The target is a FimD/PapC C-terminal domain-containing protein from Enterobacteriaceae, and the sequence used may be one domain of it. The starting design is a minibinder of 94 residues. All structures and binding effects described here are computed, and none has been measured.

Target sequence: MAPYAGAIVKVKYNTQTGVPVLISARWKGEPVPFGADVSSEKGNYIAIVGQAGQIFVRLEPGTHILKLKAGNQGECKMKVIVSEEDSAINMKKEALECY

Starting design: NEEEEEDIKILKKIVEEIKKELEKYFPGAEFFITAKKKKGIFIFKIFIVDKKTNKVLDEVIFISSSDSESVYKEVLKELKKKYKDKDLKVRALQ

Folding the sequences together gives this model.
Amino acid sequence: MAPYAGAIVKVKYNTQTGVPVLISARWKGEPVPFGADVSSEKGNYIAIVGQAGQIFVRLEPGTHILKLKAGNQGECKMKVIVSEEDSAINMKKEALECY
Amino acid sequence: NEEEEEDIKILKKIVEEIKKELEKYFPGAEFFITAKKKKGIFIFKIFIVDKKTNKVLDEVIFISSSDSESVYKEVLKELKKKYKDKDLKVRALQ
Repeated sequence: MAPYAGAIVKVKYNTQTGVPVLISARWKGEPVPFGADVSSEKGNYIAIVGQAGQIFVRLEPGTHILKLKAGNQGECKMKVIVSEEDSAINMKKEALECY
Repeated sequence: NEEEEEDIKILKKIVEEIKKELEKYFPGAEFFITAKKKKGIFIFKIFIVDKKTNKVLDEVIFISSSDSESVYKEVLKELKKKYKDKDLKVRALQ
């Protein structure tokens, strides 16, 4: 199996809890760039930005401040509020401005 | 810089191919796919969502150190293996 000797492909199934939230994020009138890093206020990894500024995360009820790092373009923040009632929906959709 | 921009182009192409493959198994679904290459490692996160209900049907993560062409083939192979039964159900209904 020489062609794949050093390759690692891992499939991980979802075991995380929390409300699924789809965020469509904009910054300075533009969708946030594909591939930007999303972290907690403390700097812990949370997500990577997808197409059209979209961020998919699982969040427990509460107030969350997410930091978005767009390389040399700088940083911005987003506030996401997840209510306990949101635990009963399939997916929470948010359109947020990063500031 | 230019290397990061080229990596982003390649990643977006792979994401589109993954989406095409998933449409075979989940007709009528939406696919949210993120991709990043860091230190020679590719990371893809895939969320499959029912358009009508917004229900998350599946959530999958692939991690690979292969080159970009091999990663694409590896991901498609794993998706085909994972969703083999869904492909059989779709064919039987036709």

The binder's first helix lays Ile8, Leu11 and Lys12 against Phe34, in a target loop. On its first strand, Phe32 rests on target Leu22, Gln54 and Phe56, Thr34 and Lys36 meet target Ile48, and Lys36 also forms a salt bridge with target Asp37. Binder Phe47, Val49 and Val56 gather around target Phe56, while a binder loop reaches Asn90, Met91 and Lys93 of the target.

The binder's third strand makes backbone hydrogen bonds along the target segment from Ile8 to Asn14, and its Glu59 pairs with target Arg58. The second helix lies against target Val9, Val11 and Tyr13. This design is the current lead until a variant outranks it.

## Variant 1: position 60

Swapping Val60 to Leu leaves the ranking about level with the current lead. On the binder's third strand, valine only grazes target Val11 and Lys12, whereas the longer leucine reaches target Tyr13. Elsewhere, binder Lys19 gains a hydrogen bond to target Gln51, and binder Glu59 stops packing on target Asn14. The gains and the loss may offset each other, and Val60 stays.

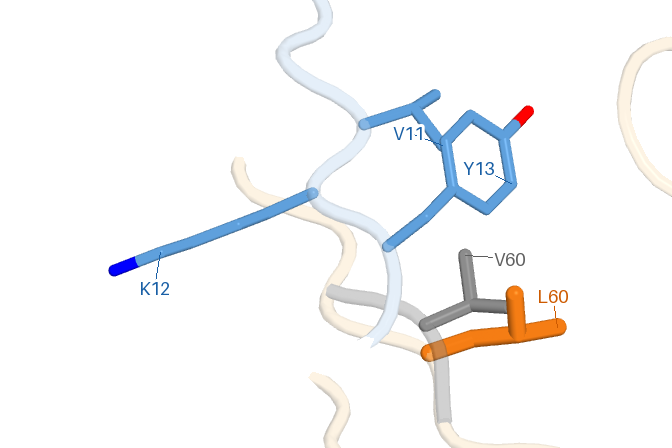
Val60 to Leu beside target Val11, Lys12 and Tyr13, with the old side chain gray, the new one orange and target residues blue. These views use one predicted model apiece and draw its polar contacts as dashes; only those that persist from model to model count as bonds in the text.

## Variant 2: position 45

With Lys45 to Val, computed binding is essentially unchanged. This second-strand lysine only brushes target Ile46, and valine makes no lasting contact. Binder Lys82 also loses its packing on target Tyr13. Position 45 seems to contribute little in this pose, and the lysine is retained.

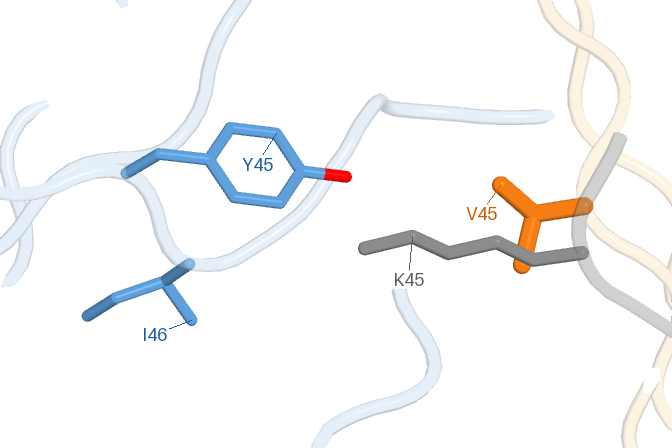
Lys45 to Val, shown with target Tyr45 and Ile46.

## Variant 3: position 11

The Leu11 to Phe variant ranks lower. Leucine packs from the first helix onto target Phe34, but the new ring hardly meets it. Changes also appear at a distance: binder Phe32 reaches target Met91, binder Asn54 trades packing on Met91 for a backbone hydrogen bond, and binder Lys55 meets target Ile89. The larger, stiffer side chain probably fits poorly and shifts the binder, so Leu11 is kept.

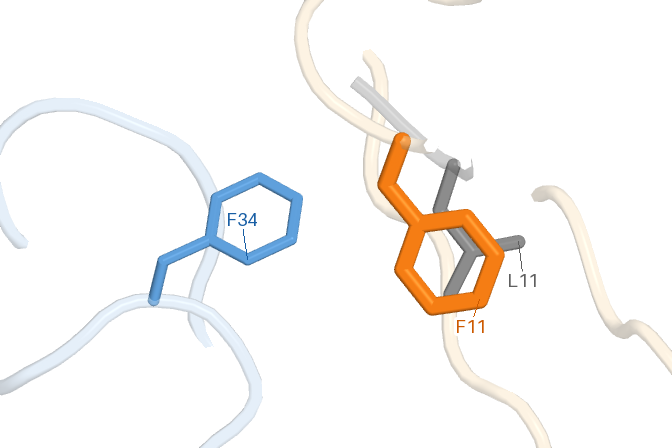
Leu11 to Phe next to target Phe34.

## Variant 4: position 59

Computed binding goes down with Glu59 to Gln. The third-strand glutamate has a salt bridge to target Arg58, along with packing and backbone hydrogen bonding to target Asn14. Glutamine replaces these with hydrogen bonds to target Gln16 and Arg58.

Binder Phe32 moves from target Phe56 to Met91, the second helix loses its packing on target Val9 and Val11, and the binder loop rearranges as in variant 3. Since the two side chains are nearly the same size, the missing negative charge is the likely cause. The lead keeps Glu59.

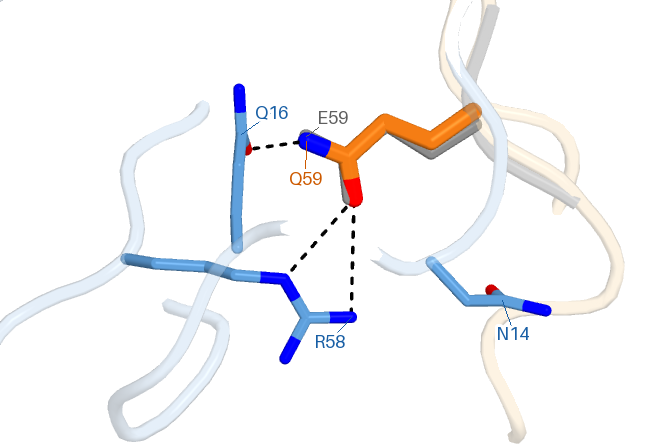
Glu59 to Gln among target Asn14, Gln16 and Arg58.

## Variant 5: position 62

Phe62 to Ile ranks about the same as the current lead. The third-strand ring packs on target Val11, while isoleucine only skims target Ile8 and Val9. Binder Ile61, Ser65 and Lys19 pick up contacts with target Tyr13, Ala7 and Gln51, respectively, but packing is lost at target Phe34, Phe56 and Asn14. The contacts appear to be redistributed without net benefit, and the swap is not adopted.

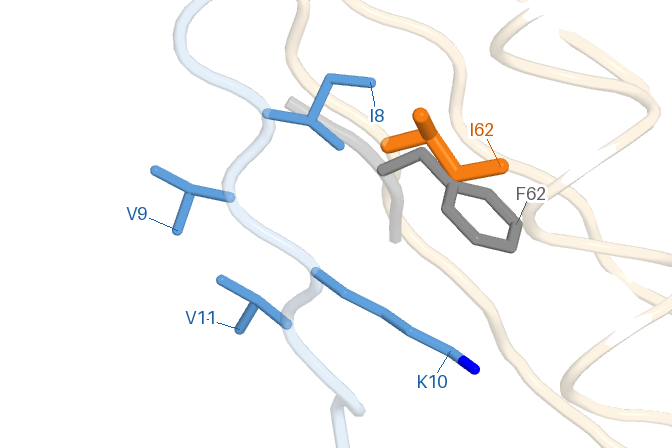
Phe62 to Ile along target Ile8, Val9, Lys10 and Val11.

## Variant 6: positions 35, 47 and 59

Combining Ala35 to Val, Phe47 to Tyr and Glu59 to Phe gives a variant that ranks far lower. No reliable bound arrangement emerges, so the new contacts are unknown. In the current lead, Ala35 lies lightly against target Phe34 and Ile48, Phe47 packs on target Phe56, and Glu59 pairs with target Arg58.

Phenylalanine cannot form that salt bridge, which fits the drop in variant 4. Added bulk at 35 or a hydroxyl at 47 could also contribute. None of the swaps is carried forward.

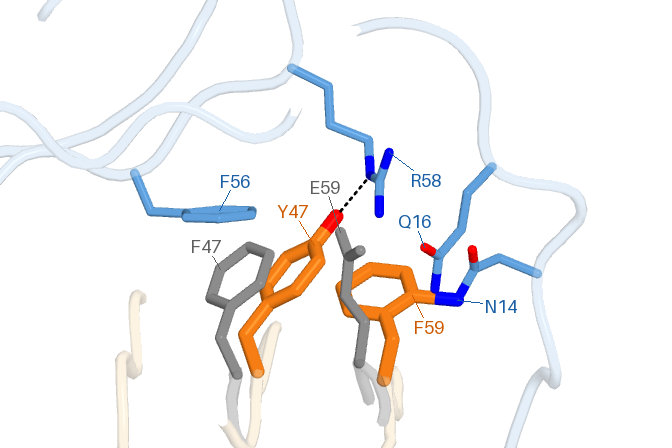
Glu59 to Phe and Phe47 to Tyr, with target Asn14, Gln16, Phe56 and Arg58.

## Variant 7: position 16

Glu16 to His makes no appreciable difference to computed binding. The glutamate, on the first helix, is only in glancing contact with target Gln51, and histidine finds no stable partner. Little appears to be at stake in this pose, and Glu16 remains.

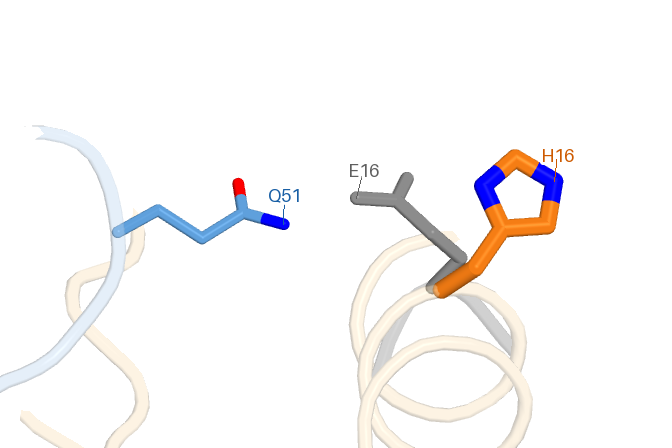
Glu16 to His near target Gln51.

## Variant 8: position 82

After Lys82 to Met, the ranking holds roughly steady. The second-helix lysine both packs on and hydrogen bonds to target Tyr13, whereas methionine packs on target Lys10. Binder Ser65 gains a hydrogen bond to the backbone of target Tyr4, and binder Ile8 leaves target Phe34. The Tyr13 contact therefore looks replaceable, but the lead is unchanged.

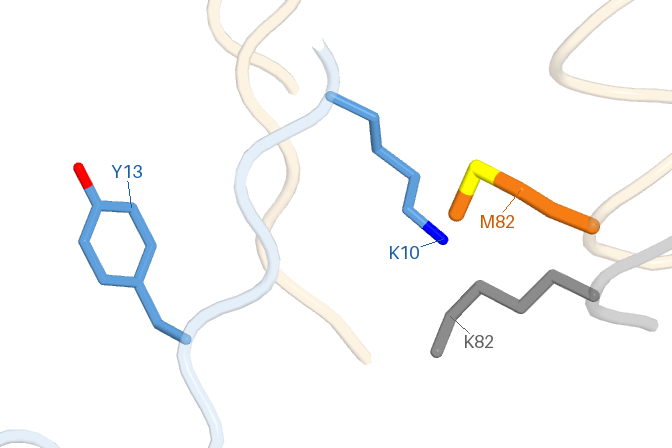
Lys82 to Met, with target Lys10 and Tyr13.

## Variant 9: position 34

The Thr34 to Ser variant ranks higher. Threonine, on the first strand, packs on target Ile48. Serine keeps that packing and adds a hydrogen bond to the backbone of the same residue. Binder Ala35 also settles on target Phe34, and binder Lys19 bonds to target Gln51.

Removing the methyl group plausibly frees the hydroxyl to approach the target backbone. This variant becomes the current lead.

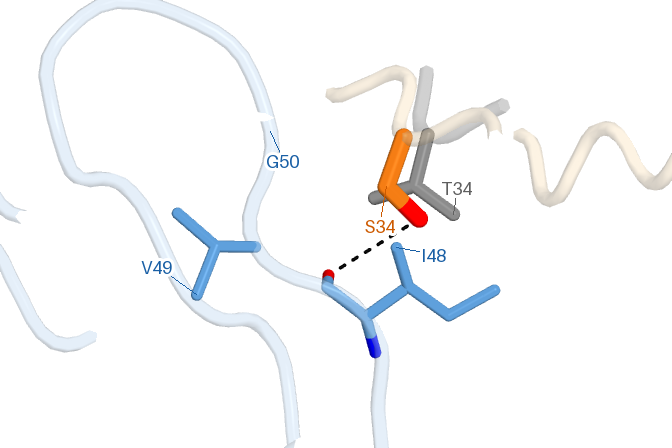
Thr34 to Ser beside target Ile48, Val49 and Gly50.

## Variant 10: positions 11, 19 and 59

Computed binding goes down sharply when Leu11 to Met, Lys19 to Ile and Glu59 to Arg are made together. The variant cannot be placed on the target with confidence. In the current lead, these residues provide packing on target Phe34, a hydrogen bond to target Gln51 and the salt bridge to target Arg58, respectively.

Arginine at 59 would bring two positive charges together, and isoleucine at 19 has no side-chain hydrogen bond donor. Repulsion is a reasonable suspect, though no single swap can be assigned the loss. All are discarded.

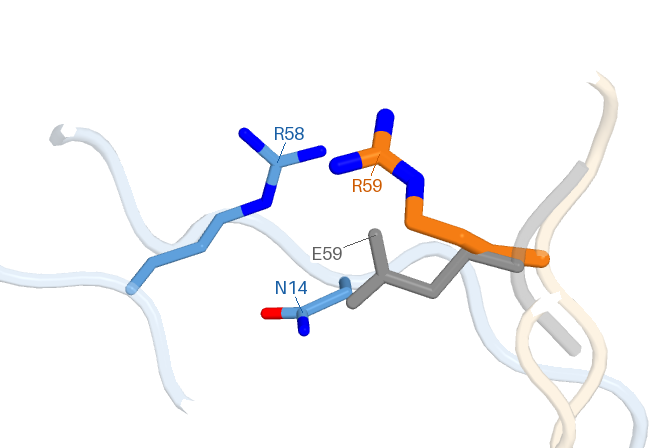
Glu59 to Arg near target Asn14 and Arg58, with the variant laid onto the earlier design's pose.

## Variant 11: position 32

With Phe32 to Leu, computed binding goes up. The first-strand ring rests on target Leu22, Gln54 and Phe56, and leucine keeps the hydrophobic partners while giving up Gln54. Further along the strand, binder Ser34 now packs on target Phe56. Binder Lys36 gains packing on target Asp37 and a hydrogen bond to the backbone of target Gly35.

A smaller side chain seems to let the whole strand sit closer. Leu32 joins Ser34 in the current lead.

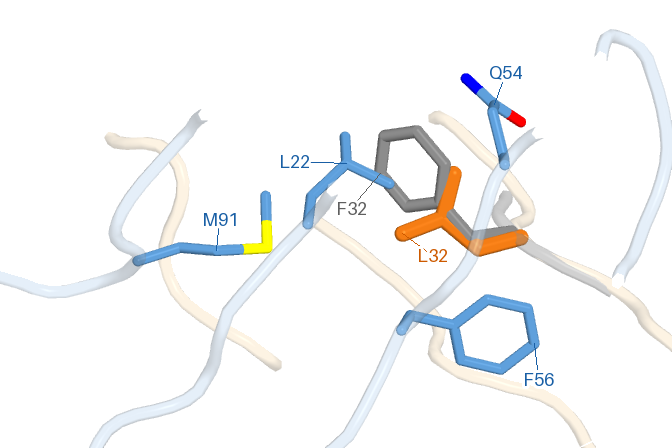
Phe32 to Leu among target Leu22, Gln54, Phe56 and Met91.

## Variant 12: positions 47, 63 and 78

The variant carrying Phe47 to Trp, Ile63 to Glu and Glu78 to Thr ranks higher. On the second strand, Phe47 covers target Phe56 and Val57, and the broader tryptophan extends this to target Pro20, Arg58 and Met91. Position 63 stays in light contact with target Ile8, Val9 and Lys10. Position 78 grazes target Val9 before the swap, and Val9 and Val11 after it.

Binder Val15 also gains packing on target Phe34, and binder Lys38 forms a salt bridge with target Asp37. Tryptophan shows the clearest structural change, but its share of the improvement is not isolated. All three swaps enter the current lead.

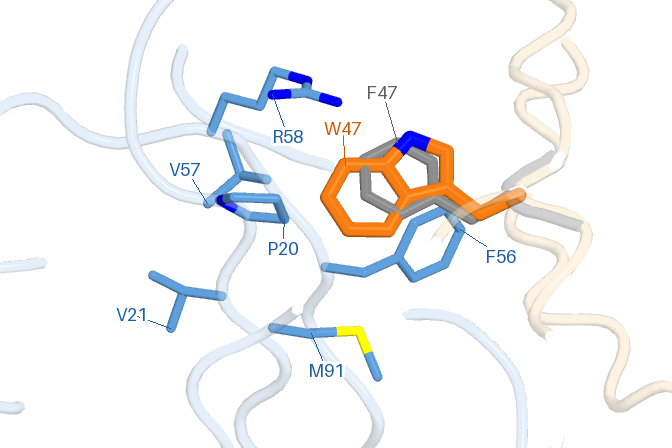
Phe47 to Trp, with target Pro20, Val21, Phe56, Val57, Arg58 and Met91.

## Variant 13: position 13

Lys13 to Arg leaves computed binding about where it was. Neither side chain makes a persistent target contact from this first-helix position, and both are positively charged, so the interface probably registers little difference. Lys13 stays.

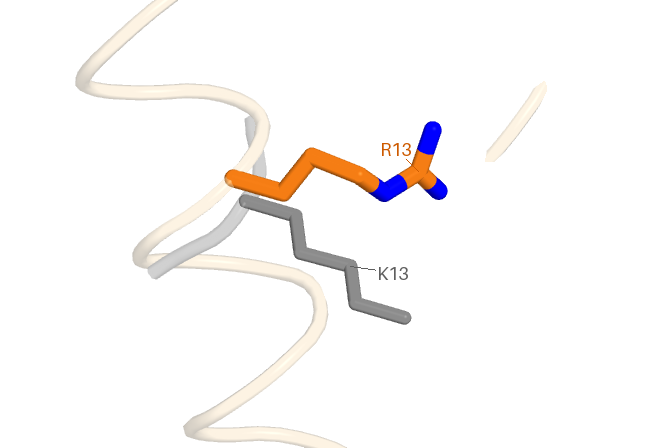
Lys13 to Arg, with no target residue close enough to be drawn.

## Variant 14: position 62

Made on the current lead, Phe62 to Ile ranks about level with it. The ring packs on target Val9 and Val11, while isoleucine lightly touches target Val9 and Lys10. Binder Ser65 gains hydrogen bonds to the backbone of target Ile8, which may compensate. Together with variant 5, this suggests that an aromatic ring is optional here, although Phe62 is retained.

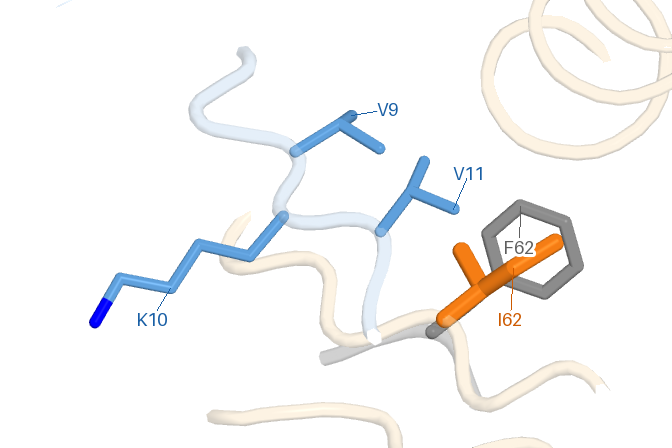
Phe62 to Ile beside target Val9, Lys10 and Val11.

## Variant 15: position 35

Ala35 to Gln ranks far lower. The first-strand alanine sits just within reach of target Phe34, Gly35 and Ile48. Glutamine packs on target Phe34 itself, but binder Leu11 and Val15 both lose their hold on that ring. The binder loop shifts too, with Lys55 moving from target Asn90 to Ile89, and Asn54 bonding to the backbone of target Met91. Binder Leu32 also reaches Met91.

The long polar side chain apparently takes up space that the helix needs. A need for a small residue would also fit variant 6, which included valine here. Ala35 is kept.

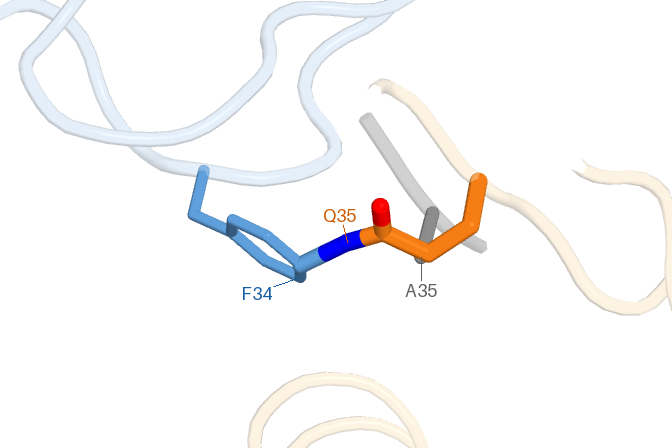
Ala35 to Gln against target Phe34.

## Variant 16: positions 32, 63 and 67

Computed binding goes down with Leu32 to Tyr, Glu63 to Gln and Asp67 to Trp combined. Tyrosine adds target Gln54 and Met91 to leucine's partners, Leu22 and Phe56. Gln63 forms a backbone hydrogen bond with target Lys10, which glutamate only brushes, and loop position 67 has no lasting target contact either way.

Binder Glu59 gains packing on target Arg58, but binder Glu16 and Lys19 lose their hydrogen bonds to target Gln51, and binder Lys36 loses its bond to target Gly35. A ring at 32 may hold the strand away, consistent with variant 11, although the other swaps could contribute. The current lead stands.

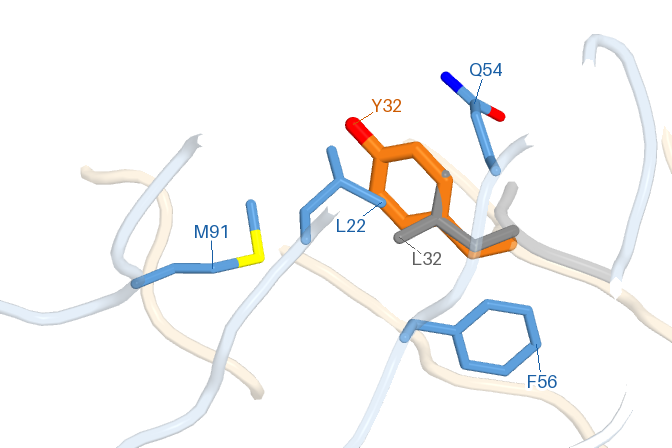
Leu32 to Tyr among target Leu22, Gln54, Phe56 and Met91.

## The resulting design

The best design overall is variant 12, which carries Phe32 to Leu, Thr34 to Ser, Phe47 to Trp, Ile63 to Glu and Glu78 to Thr. It ranks far higher than the starting design, and its interface is predicted with confidence.

Final design: NEEEEEDIKILKKIVEEIKKELEKYFPGAEFLISAKKKKGIFIFKIWIVDKKTNKVLDEVIFESSSDSESVYKEVLKTLKKKYKDKDLKVRALQ

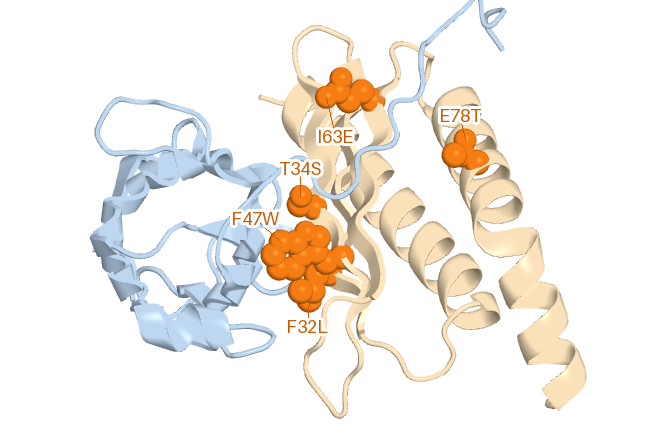
The whole final complex, with the target pale blue, the binder pale orange and side chains that differ from the start as orange spheres.

## What the target asks of a binder

The predictions favor close hydrophobic packing at two places on the target. Around target Phe56, the binder does best with a compact leucine at 32 and a serine at 34 that can reach the backbone of target Ile48. A broad tryptophan at 47 spans target Pro20, Phe56, Val57, Arg58 and Met91, although it was tested only alongside other swaps. At target Phe34, the favored arrangement is aliphatic Leu11 and Val15 on the binder's helix, with a small Ala35 leaving them room.

Polar contacts complete the modelled interface. Binder position 59 is best left negatively charged opposite target Arg58. Binder Lys36 and Lys38 pair with target Asp37, binder Glu16 and Lys19 bond to target Gln51, and binder Lys45 reaches the backbone of target Phe56. The swaps tried at binder positions 13, 16, 45, 60, 62 and 82 make little computed difference.

The predictions argue against removing the charge at 59, lengthening the side chain at 35, or placing aromatic rings at 11 and 32. Extra contacts from a larger side chain appear to help only if its neighbors can stay seated on the target.